Mutating a minibinder against RNA polymerase subunit Rpo4

The target is DNA-directed RNA polymerase subunit Rpo4 from unclassified Candidatus Bathyarchaeota, possibly a single domain of it.

Target sequence: MQGDPLPYKVINSHPISNPEAKKILSSIGEENLDQFQKRTLDYTTKFSKVDAETAEKLIKELTTKFELTEVEAIEIVNCMPKTVEELRTFFAGGRRIIEMEKLNAIIDLLNAHSS

Starting binder sequence: PSPEERERQFAINNVRFLMKILGGDAESILQLLRDMHRVEEDPEMKRIFRLAIEIAKEMYGLN

A model of the two together, with the target as the first chain:
């Protein structure tokens, strides 16, 4: 019986959030993971600030509405910064100037989805 | 194989696993490995995460 094609190696990788990593590892089933993989699941569970569904929603809005790069959005969602000062660090280490109104709107978005 | 070679092969296999399953870019994978190494308390797993960091750097060409 021929199943779906085997996955092939992705040459141009994309950034991944901690909640997404947790979701993928969980979908495999903890009982099917080796010791390394179980530790990875435990770590991503401990350090996720939001669940995967919330992270996906935030990343989509950050990249479309606020026109951030995917990397910027993922780093922001992994951290869930609380202040404009923290948020600024995600834009070229704070060297890229972003309008205060935009930064405040992003913080408001993150706060609305904070658990 | 020696214990050291078993640990290295286990680390290699799992760096490849992370690359294939998670599809993350180099910095995402390295940051995850560094964080796991930092918090790991079991000496054997801590060595394996350190090996995984070095292996990932080699695979991504970051040295």

Every structure and outcome here is a computed prediction, and no affinity has been measured.

Step 1. The loop mutation G23->P is predicted to leave binding about the same as in the starting design, our initial reference. The binder's G23 makes a backbone-to-backbone hydrogen bond with the target's H14. Proline gives up that bond and lays its ring against the target's H14, I16 and I24, while the binder's V39 loses touch with the target's F47. The new nonpolar contact may roughly repay these losses. The reference keeps G23.

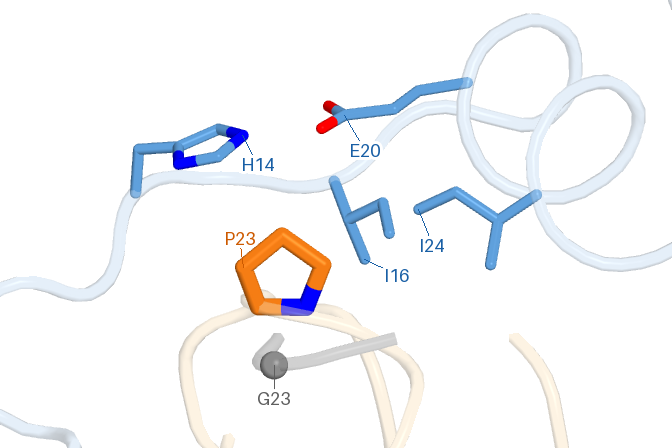
G23->P near the target's H14, I16, E20 and I24, with the old binder laid onto the new pose, the old side chain in gray, the new in orange and target residues in blue. Each close-up shows one of several predicted models, with close polar atoms joined by dashes; only those that persist from model to model count as bonds in the text.

Step 2. In the third helix, F49->Y makes no appreciable difference to predicted binding. The phenylalanine rests against the target's F36 and R39, and tyrosine keeps only the F36 contact. Elsewhere, the binder's S28 and M36 reach the target's P15 and R39, respectively, and its V39 leaves the target's F47. An aromatic ring beside F36 may be what matters, with the added hydroxyl contributing little. The mutation is not kept.

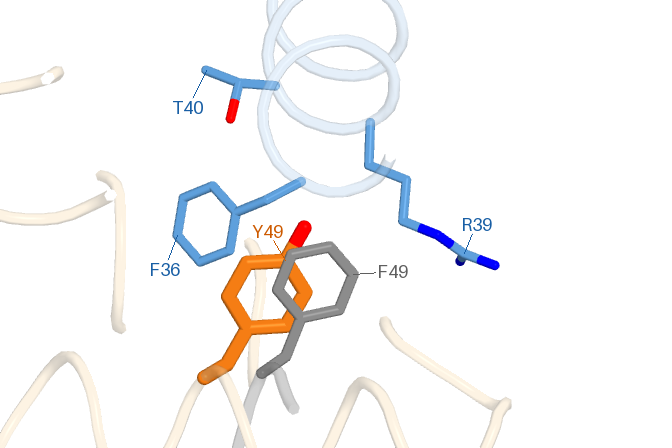
F49->Y with the target's F36, R39 and T40.

Step 3. With D25->E, predicted binding is again essentially unchanged. This loop aspartate lies along the target's S13, H14 and P15 and forms a backbone hydrogen bond with H14. Glutamate, one carbon longer, keeps P15 and reaches the target's V71, but gives up S13 and H14. The position seems to tolerate a rearrangement of contacts when the negative charge is preserved. The starting design remains the reference.

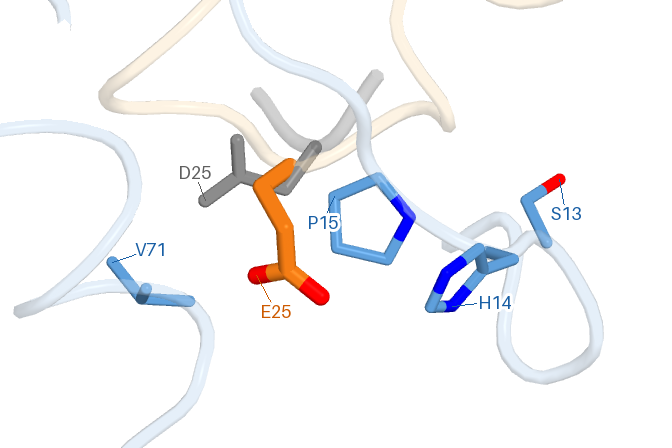
D25->E with the target's S13, H14, P15 and V71.

Step 4. K20->E, in the first helix, is predicted to boost binding. The lysine has no lasting contact with the target, and the glutamate only grazes the target's Y8. The visible gains lie elsewhere: the binder's L22 adds a contact with the target's L25, and its S28 meets the target's P15. Reversing the charge may help the helix and the following loop settle against the target, although the residue's own contacts do not explain the result. The design with E20 becomes the reference.

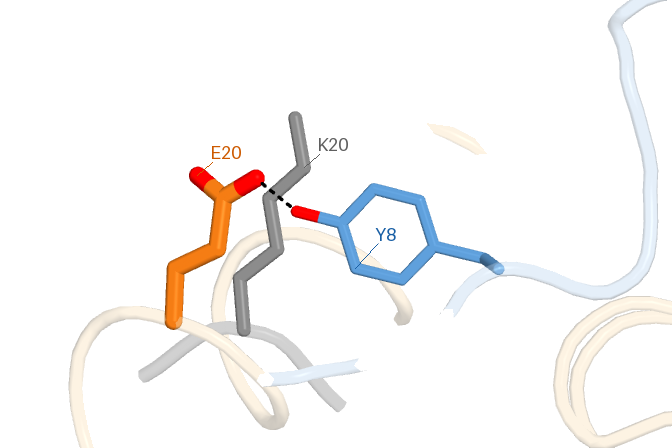
K20->E with the target's Y8.

Step 5. F17->H, also in the first helix, is predicted to boost binding. The phenylalanine sits against the target's L25, I28 and Q37, whereas the smaller, more polar histidine just brushes Q37. The binder's L18 now meets the target's T40, and its I21 meets the target's I28. Meanwhile, the binder's F10 leaves the target's D34 and F36, and its N14 loses a hydrogen bond to D34. Removing the bulky ring plausibly lets the later part of the helix sit closer, so a large hydrophobic residue in contact with the target need not be the best occupant of its site. The reference now carries E20 and H17.

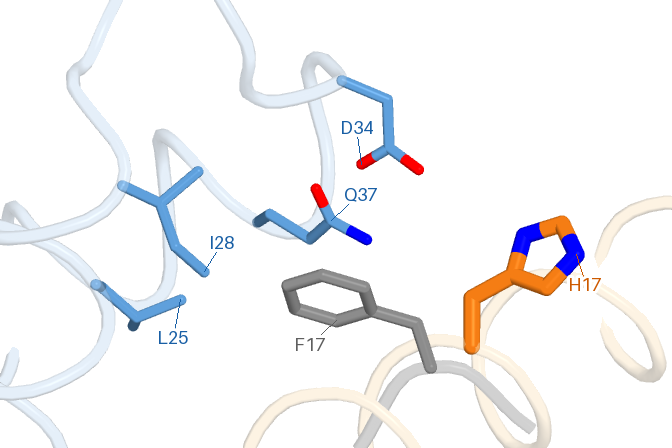
F17->H with the target's L25, I28, D34 and Q37.

Step 6. I21->N is predicted to diminish binding sharply. In the reference, this first-helix isoleucine fits against the target's L25 and I28, and asparagine retains only I28. The binder's H17 gains a hydrogen bond to the target's D34, but the backbone bond between the binder's G23 and the target's H14 disappears. A polar amide is probably a poor match for these aliphatic side chains, which offer it no hydrogen-bonding partner. I21 stays.

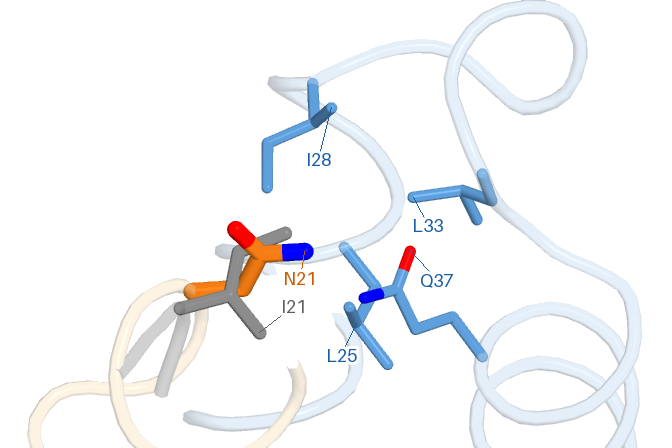
I21->N with the target's L25, I28, L33 and Q37.

Step 7. At the neighboring position, L22->F is expected to diminish binding greatly. The leucine nestles among the target's I16, A21, I24 and L25. Phenylalanine keeps I16 and A21 but trades the others for T40, and the binder settles in a different orientation. Its F10 regains the target's F36, while its I21 loses the target's I28 and its D25 loses both its side-chain contact and its backbone bond with the target's H14. The pocket appears to fit leucine closely, with too little room for a rigid ring. The reference is unchanged.

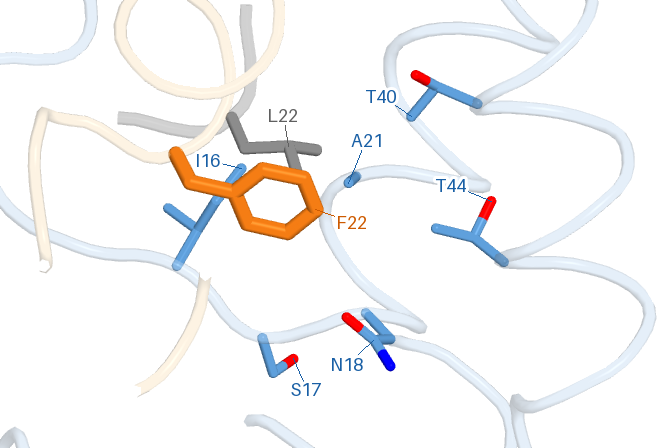
L22->F with the target's I16, S17, N18, A21, T40 and T44, the old binder laid onto the new pose.

Step 8. Back in the loop, D25->Y is predicted to diminish binding. Tyrosine still lies against the target's H14 and P15, but the backbone bonds to H14 from both binder positions 23 and 25 are gone, as is the contact between the binder's S28 and P15. The binder's H17 gains a hydrogen bond to the target's D34 and its L32 touches the target's T40, apparently without making up the difference. Unlike the glutamate of step 3, tyrosine removes the negative charge, which may help hold this loop in place. D25 is retained.

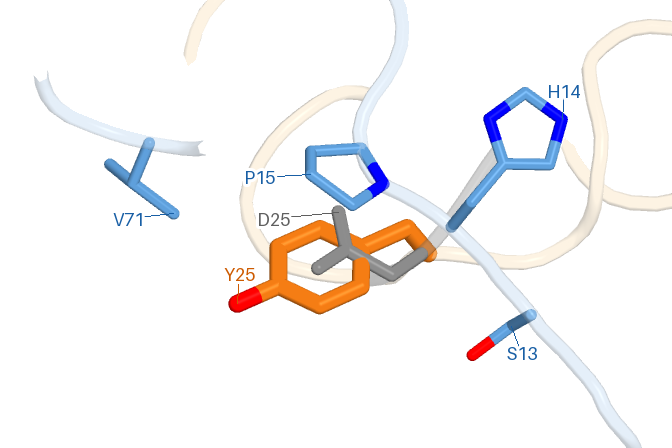
D25->Y with the target's S13, H14, P15 and V71.

Step 9. For D25->I, the prediction is that binding is strongly diminished. Isoleucine touches the target's S13 and P15, but neither it nor the binder's G23 keeps a backbone bond to the target's H14. The binder moves on the target, and its L22 loses the target's L25. Its H17 gains a hydrogen bond to the target's Q37, and its E40 gains contact with the target's R39. An uncharged side chain that branches close to the backbone probably suits this loop badly, and the mutation is dropped.

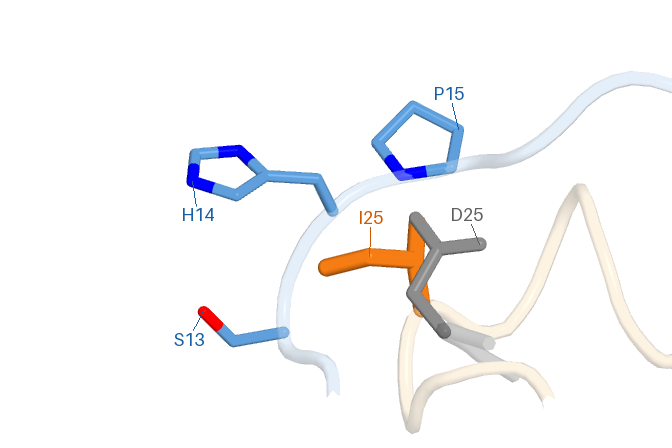
D25->I with the target's S13, H14 and P15.

Step 10. I29->L, in the second helix, is predicted to diminish binding. The isoleucine makes only glancing contact with the target's I16, and the leucine makes no consistent contact at all. The backbone bond from the binder's G23 to the target's H14 is also lost. Since the two side chains are isomers, shape is the likely issue, perhaps through the way I29 supports the nearby loop from within the binder. The reference keeps I29.

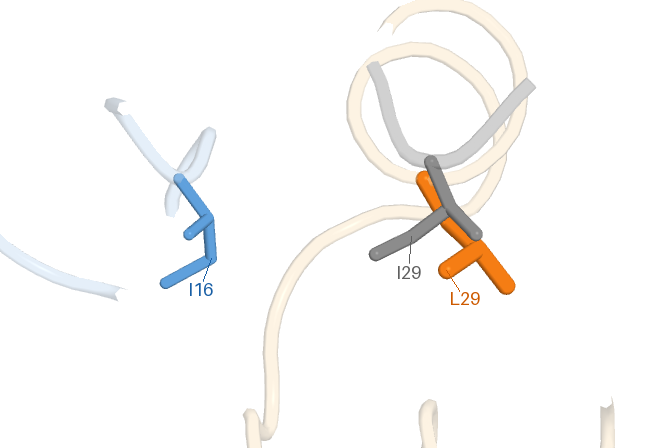
I29->L with the target's I16.

Step 11. I21->Y is predicted to diminish binding by a wide margin. Tyrosine keeps the target's I28 and reaches Q37, but lets go of the target's L25. A new salt bridge between the binder's D42 and the target's R39 does not rescue it. Asparagine and tyrosine differ greatly in size, yet both lose L25, which suggests that this site wants a compact aliphatic side chain able to meet L25 and I28 together. I21 remains in place.

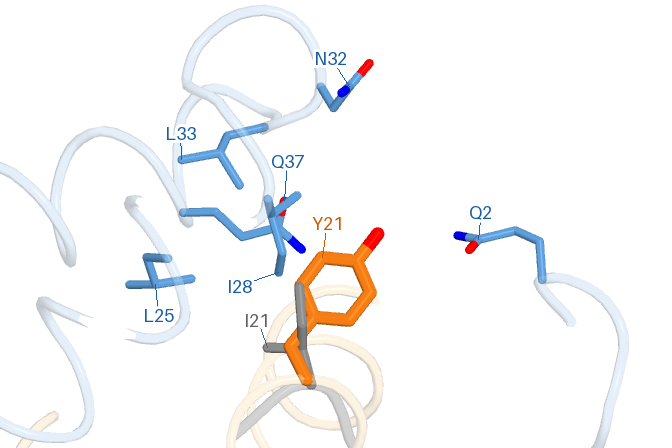
I21->Y with the target's Q2, L25, I28, N32, L33 and Q37.

Step 12. Early in the second helix, S28->E is expected to diminish binding severely. The small serine tucks against the target's P15 and forms a hydrogen bond with the backbone of the target's I16. Glutamate loses both interactions and brings its negative charge close to the target's E70. The binder's G23 and D25 also lose their backbone bonds to the target's H14, and D25 no longer rests against that residue. Charge repulsion and extra length probably combine to pry the loop away. The serine is kept.

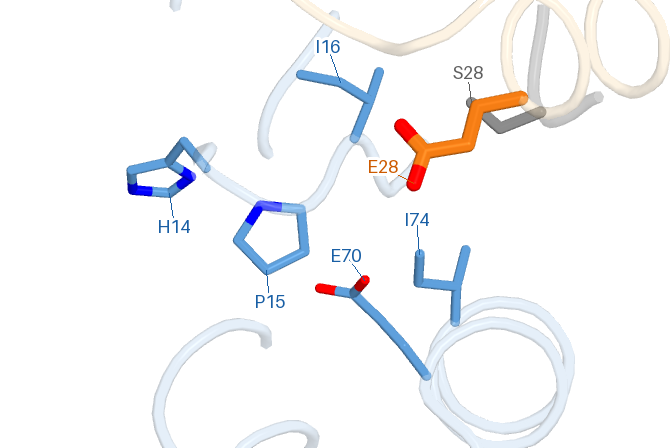
S28->E with the target's H14, P15, I16, E70 and I74.

Step 13. M59->G, late in the third helix, is predicted to diminish binding. The methionine has no persistent contact with the target, and the glycine merely skims the target's P7. The only other change is an added contact between the binder's L32 and the target's T40, so the interface offers no clear explanation. Glycine tends to destabilize helices, and the cost may lie in the binder's own fold. The mutation is set aside.

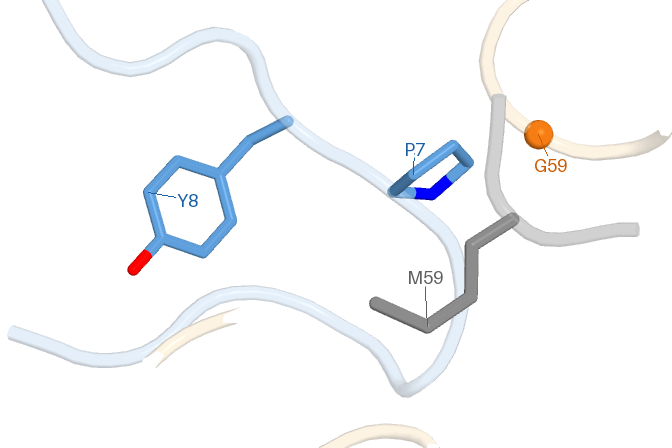
M59->G with the target's P7 and Y8.

Step 14. D35->E, in the second helix, leaves predicted binding much as it is. Aspartate and glutamate both lie against the target's Y43, and no other contact changes. The site appears to have room for an extra carbon when the charge and the partner stay the same. With nothing gained, the reference retains D35.

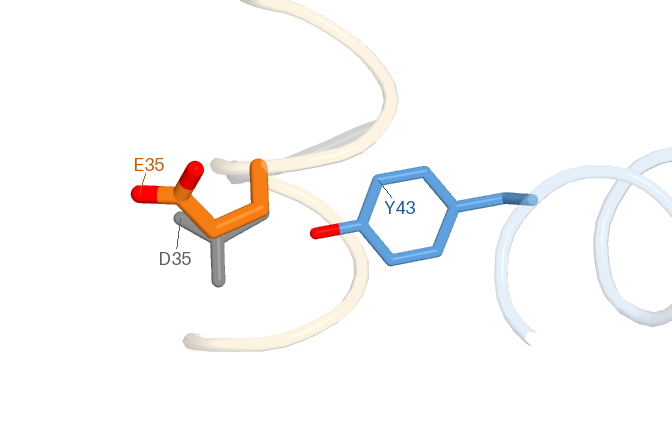
D35->E with the target's Y43.

Step 15. D25->G is predicted to diminish binding substantially. Glycine preserves this position's backbone bond to the target's H14, but has no side chain to lay against H14 and P15. The binder's G23 loses its own bond to H14. The backbone bond at position 25 is therefore not enough, and removing the acidic side chain may leave the loop too flexible to sit well. The reference stands.

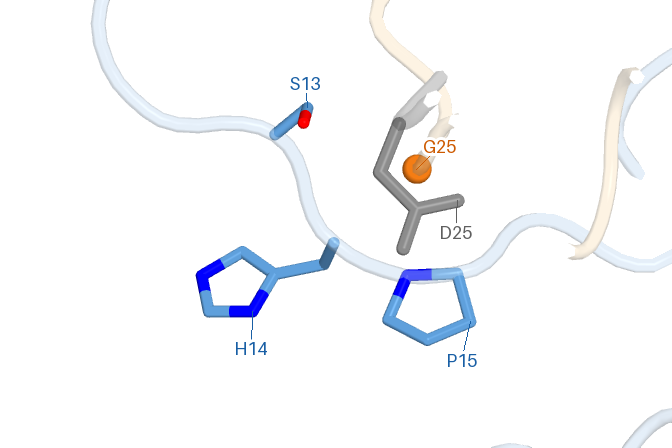
D25->G with the target's S13, H14 and P15.

Step 16. In the second helix, M36->W is predicted to diminish binding steeply. Methionine lies across the target's T40 and Y43. Tryptophan keeps these, adds T44 and F47, and forms a hydrogen bond with the target's N18. The binder's E40 also gains contact and a hydrogen bond with the target's Y43, while its L32 moves from Y43 to N18. However, the binder's L18 loses the target's T40, and its G23 loses the bond to the target's H14. The large ring may act as a wedge, enriching its own surroundings at the expense of the overall fit. M36 stays.

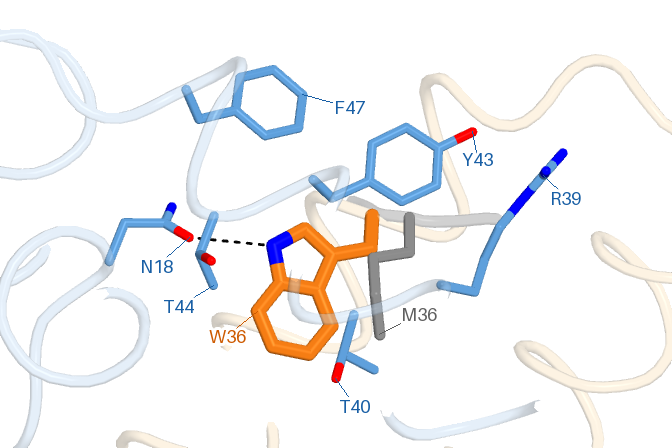
M36->W with the target's N18, R39, T40, Y43, T44 and F47.

Step 17. A large drop in predicted binding follows N14->M, in the first helix. Both asparagine and methionine touch the target's F36. Farther away, the binder's D25 picks up the target's S13 and its G23 loses the backbone bond to the target's H14. These modest changes do not account for the size of the effect, but a hydrophobic side chain beside an aromatic ring is evidently no guarantee of improvement. The reference keeps N14.

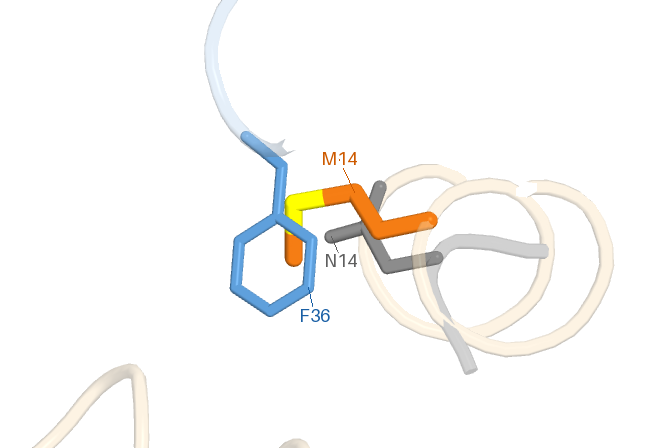
N14->M with the target's F36.

Step 18. D35->Y is predicted to diminish binding considerably. The aspartate's contact with the target's Y43 gives way to a tyrosine contact with F47, and the binder's Q31 gains the target's E75. Glutamate, which preserves both the charge and the Y43 contact, is tolerated in step 14. Tyrosine preserves neither and adds bulk, so any of these differences could be responsible. The mutation is not carried forward.

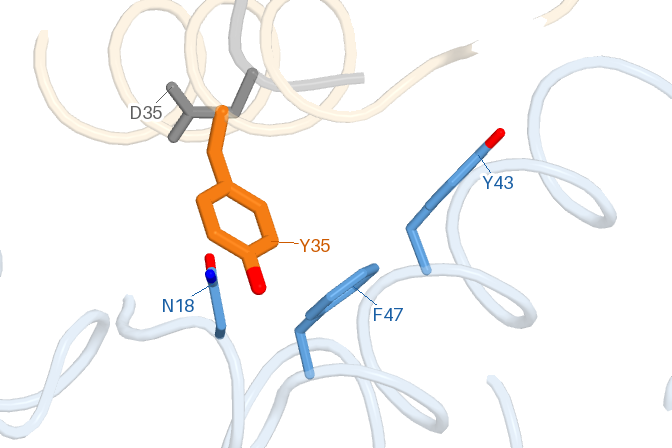
D35->Y with the target's N18, Y43 and F47.

Step 19. D25->N is predicted to diminish binding markedly. Asparagine retains the contacts with the target's H14 and P15, keeps its backbone bond to H14 and adds S13, although the binder's G23 loses its bond to H14. Because asparagine is nearly the same shape as aspartate, this comparison points to the negative charge. That reading fits glutamate being tolerated while tyrosine, isoleucine and glycine are not, though no salt bridge appears to explain it. D25 stays.

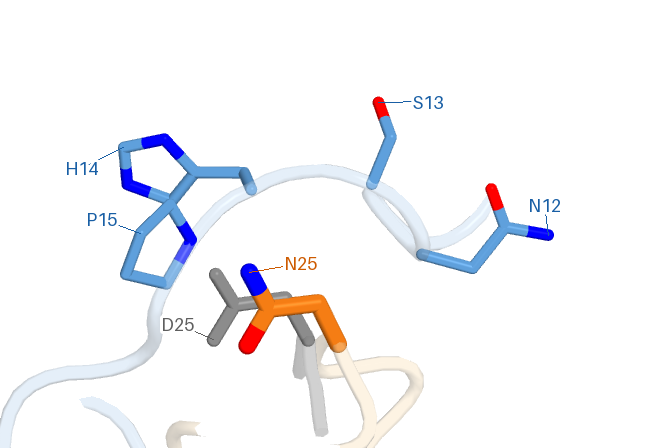
D25->N with the target's N12, S13, H14 and P15.

The best design overall is the reference from step 5, which carries K20->E and F17->H. It is predicted to bind better than the starting design, and its interface is modelled with confidence.

Final binder sequence: PSPEERERQFAINNVRHLMEILGGDAESILQLLRDMHRVEEDPEMKRIFRLAIEIAKEMYGLN

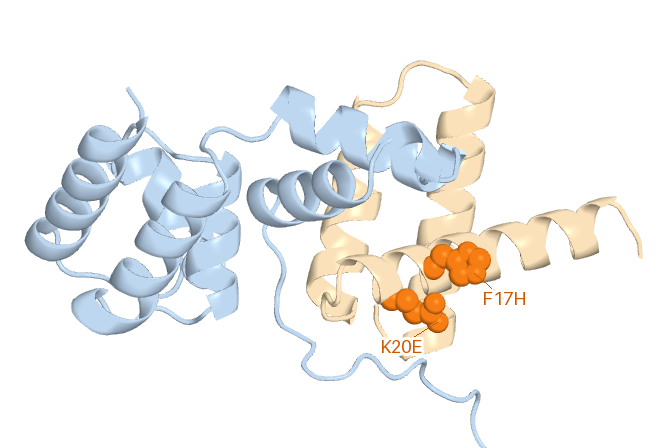
The whole final complex, with the target in pale blue, the binder in pale orange and the side chains that differ from the start as orange spheres.

The predictions favor a binder that fills the target's hydrophobic patch of I16, A21, I24, L25 and I28 with closely fitting aliphatic side chains, here I21 and L22. Aromatic rings fare poorly at both positions, as does a polar amide at 21. Nearby on the binder, histidine is favored over phenylalanine at 17 and glutamate over lysine at 20, though neither makes much direct contact.

Along the target's H14, P15 and I16, the predictions favor an acidic residue at binder position 25, a small serine at 28 and isoleucine behind them at 29. Backbone bonds from the binder's G23 and D25 to H14 anchor this region. Many weaker designs lose the G23 bond, but it is best read as a sign of a well-seated loop, since proline dispenses with it at no clear cost in the starting design.

On the target's helix from F36 to F47, the modelled interface surrounds F36 with the binder's N14, L18, L33, I48, F49 and A52. It covers the target's Y43 with L32, D35, M36 and V39, and pairs the binder's E40 with the target's R39. Several of these positions are untested, but the predictions favor asparagine over methionine at 14, an acid at 35 and flexible methionine at 36, and accept either phenylalanine or tyrosine at 49. They argue against bulky rings at 35 and 36, a negative charge at 28 near the target's E70, and glycine at helical position 59.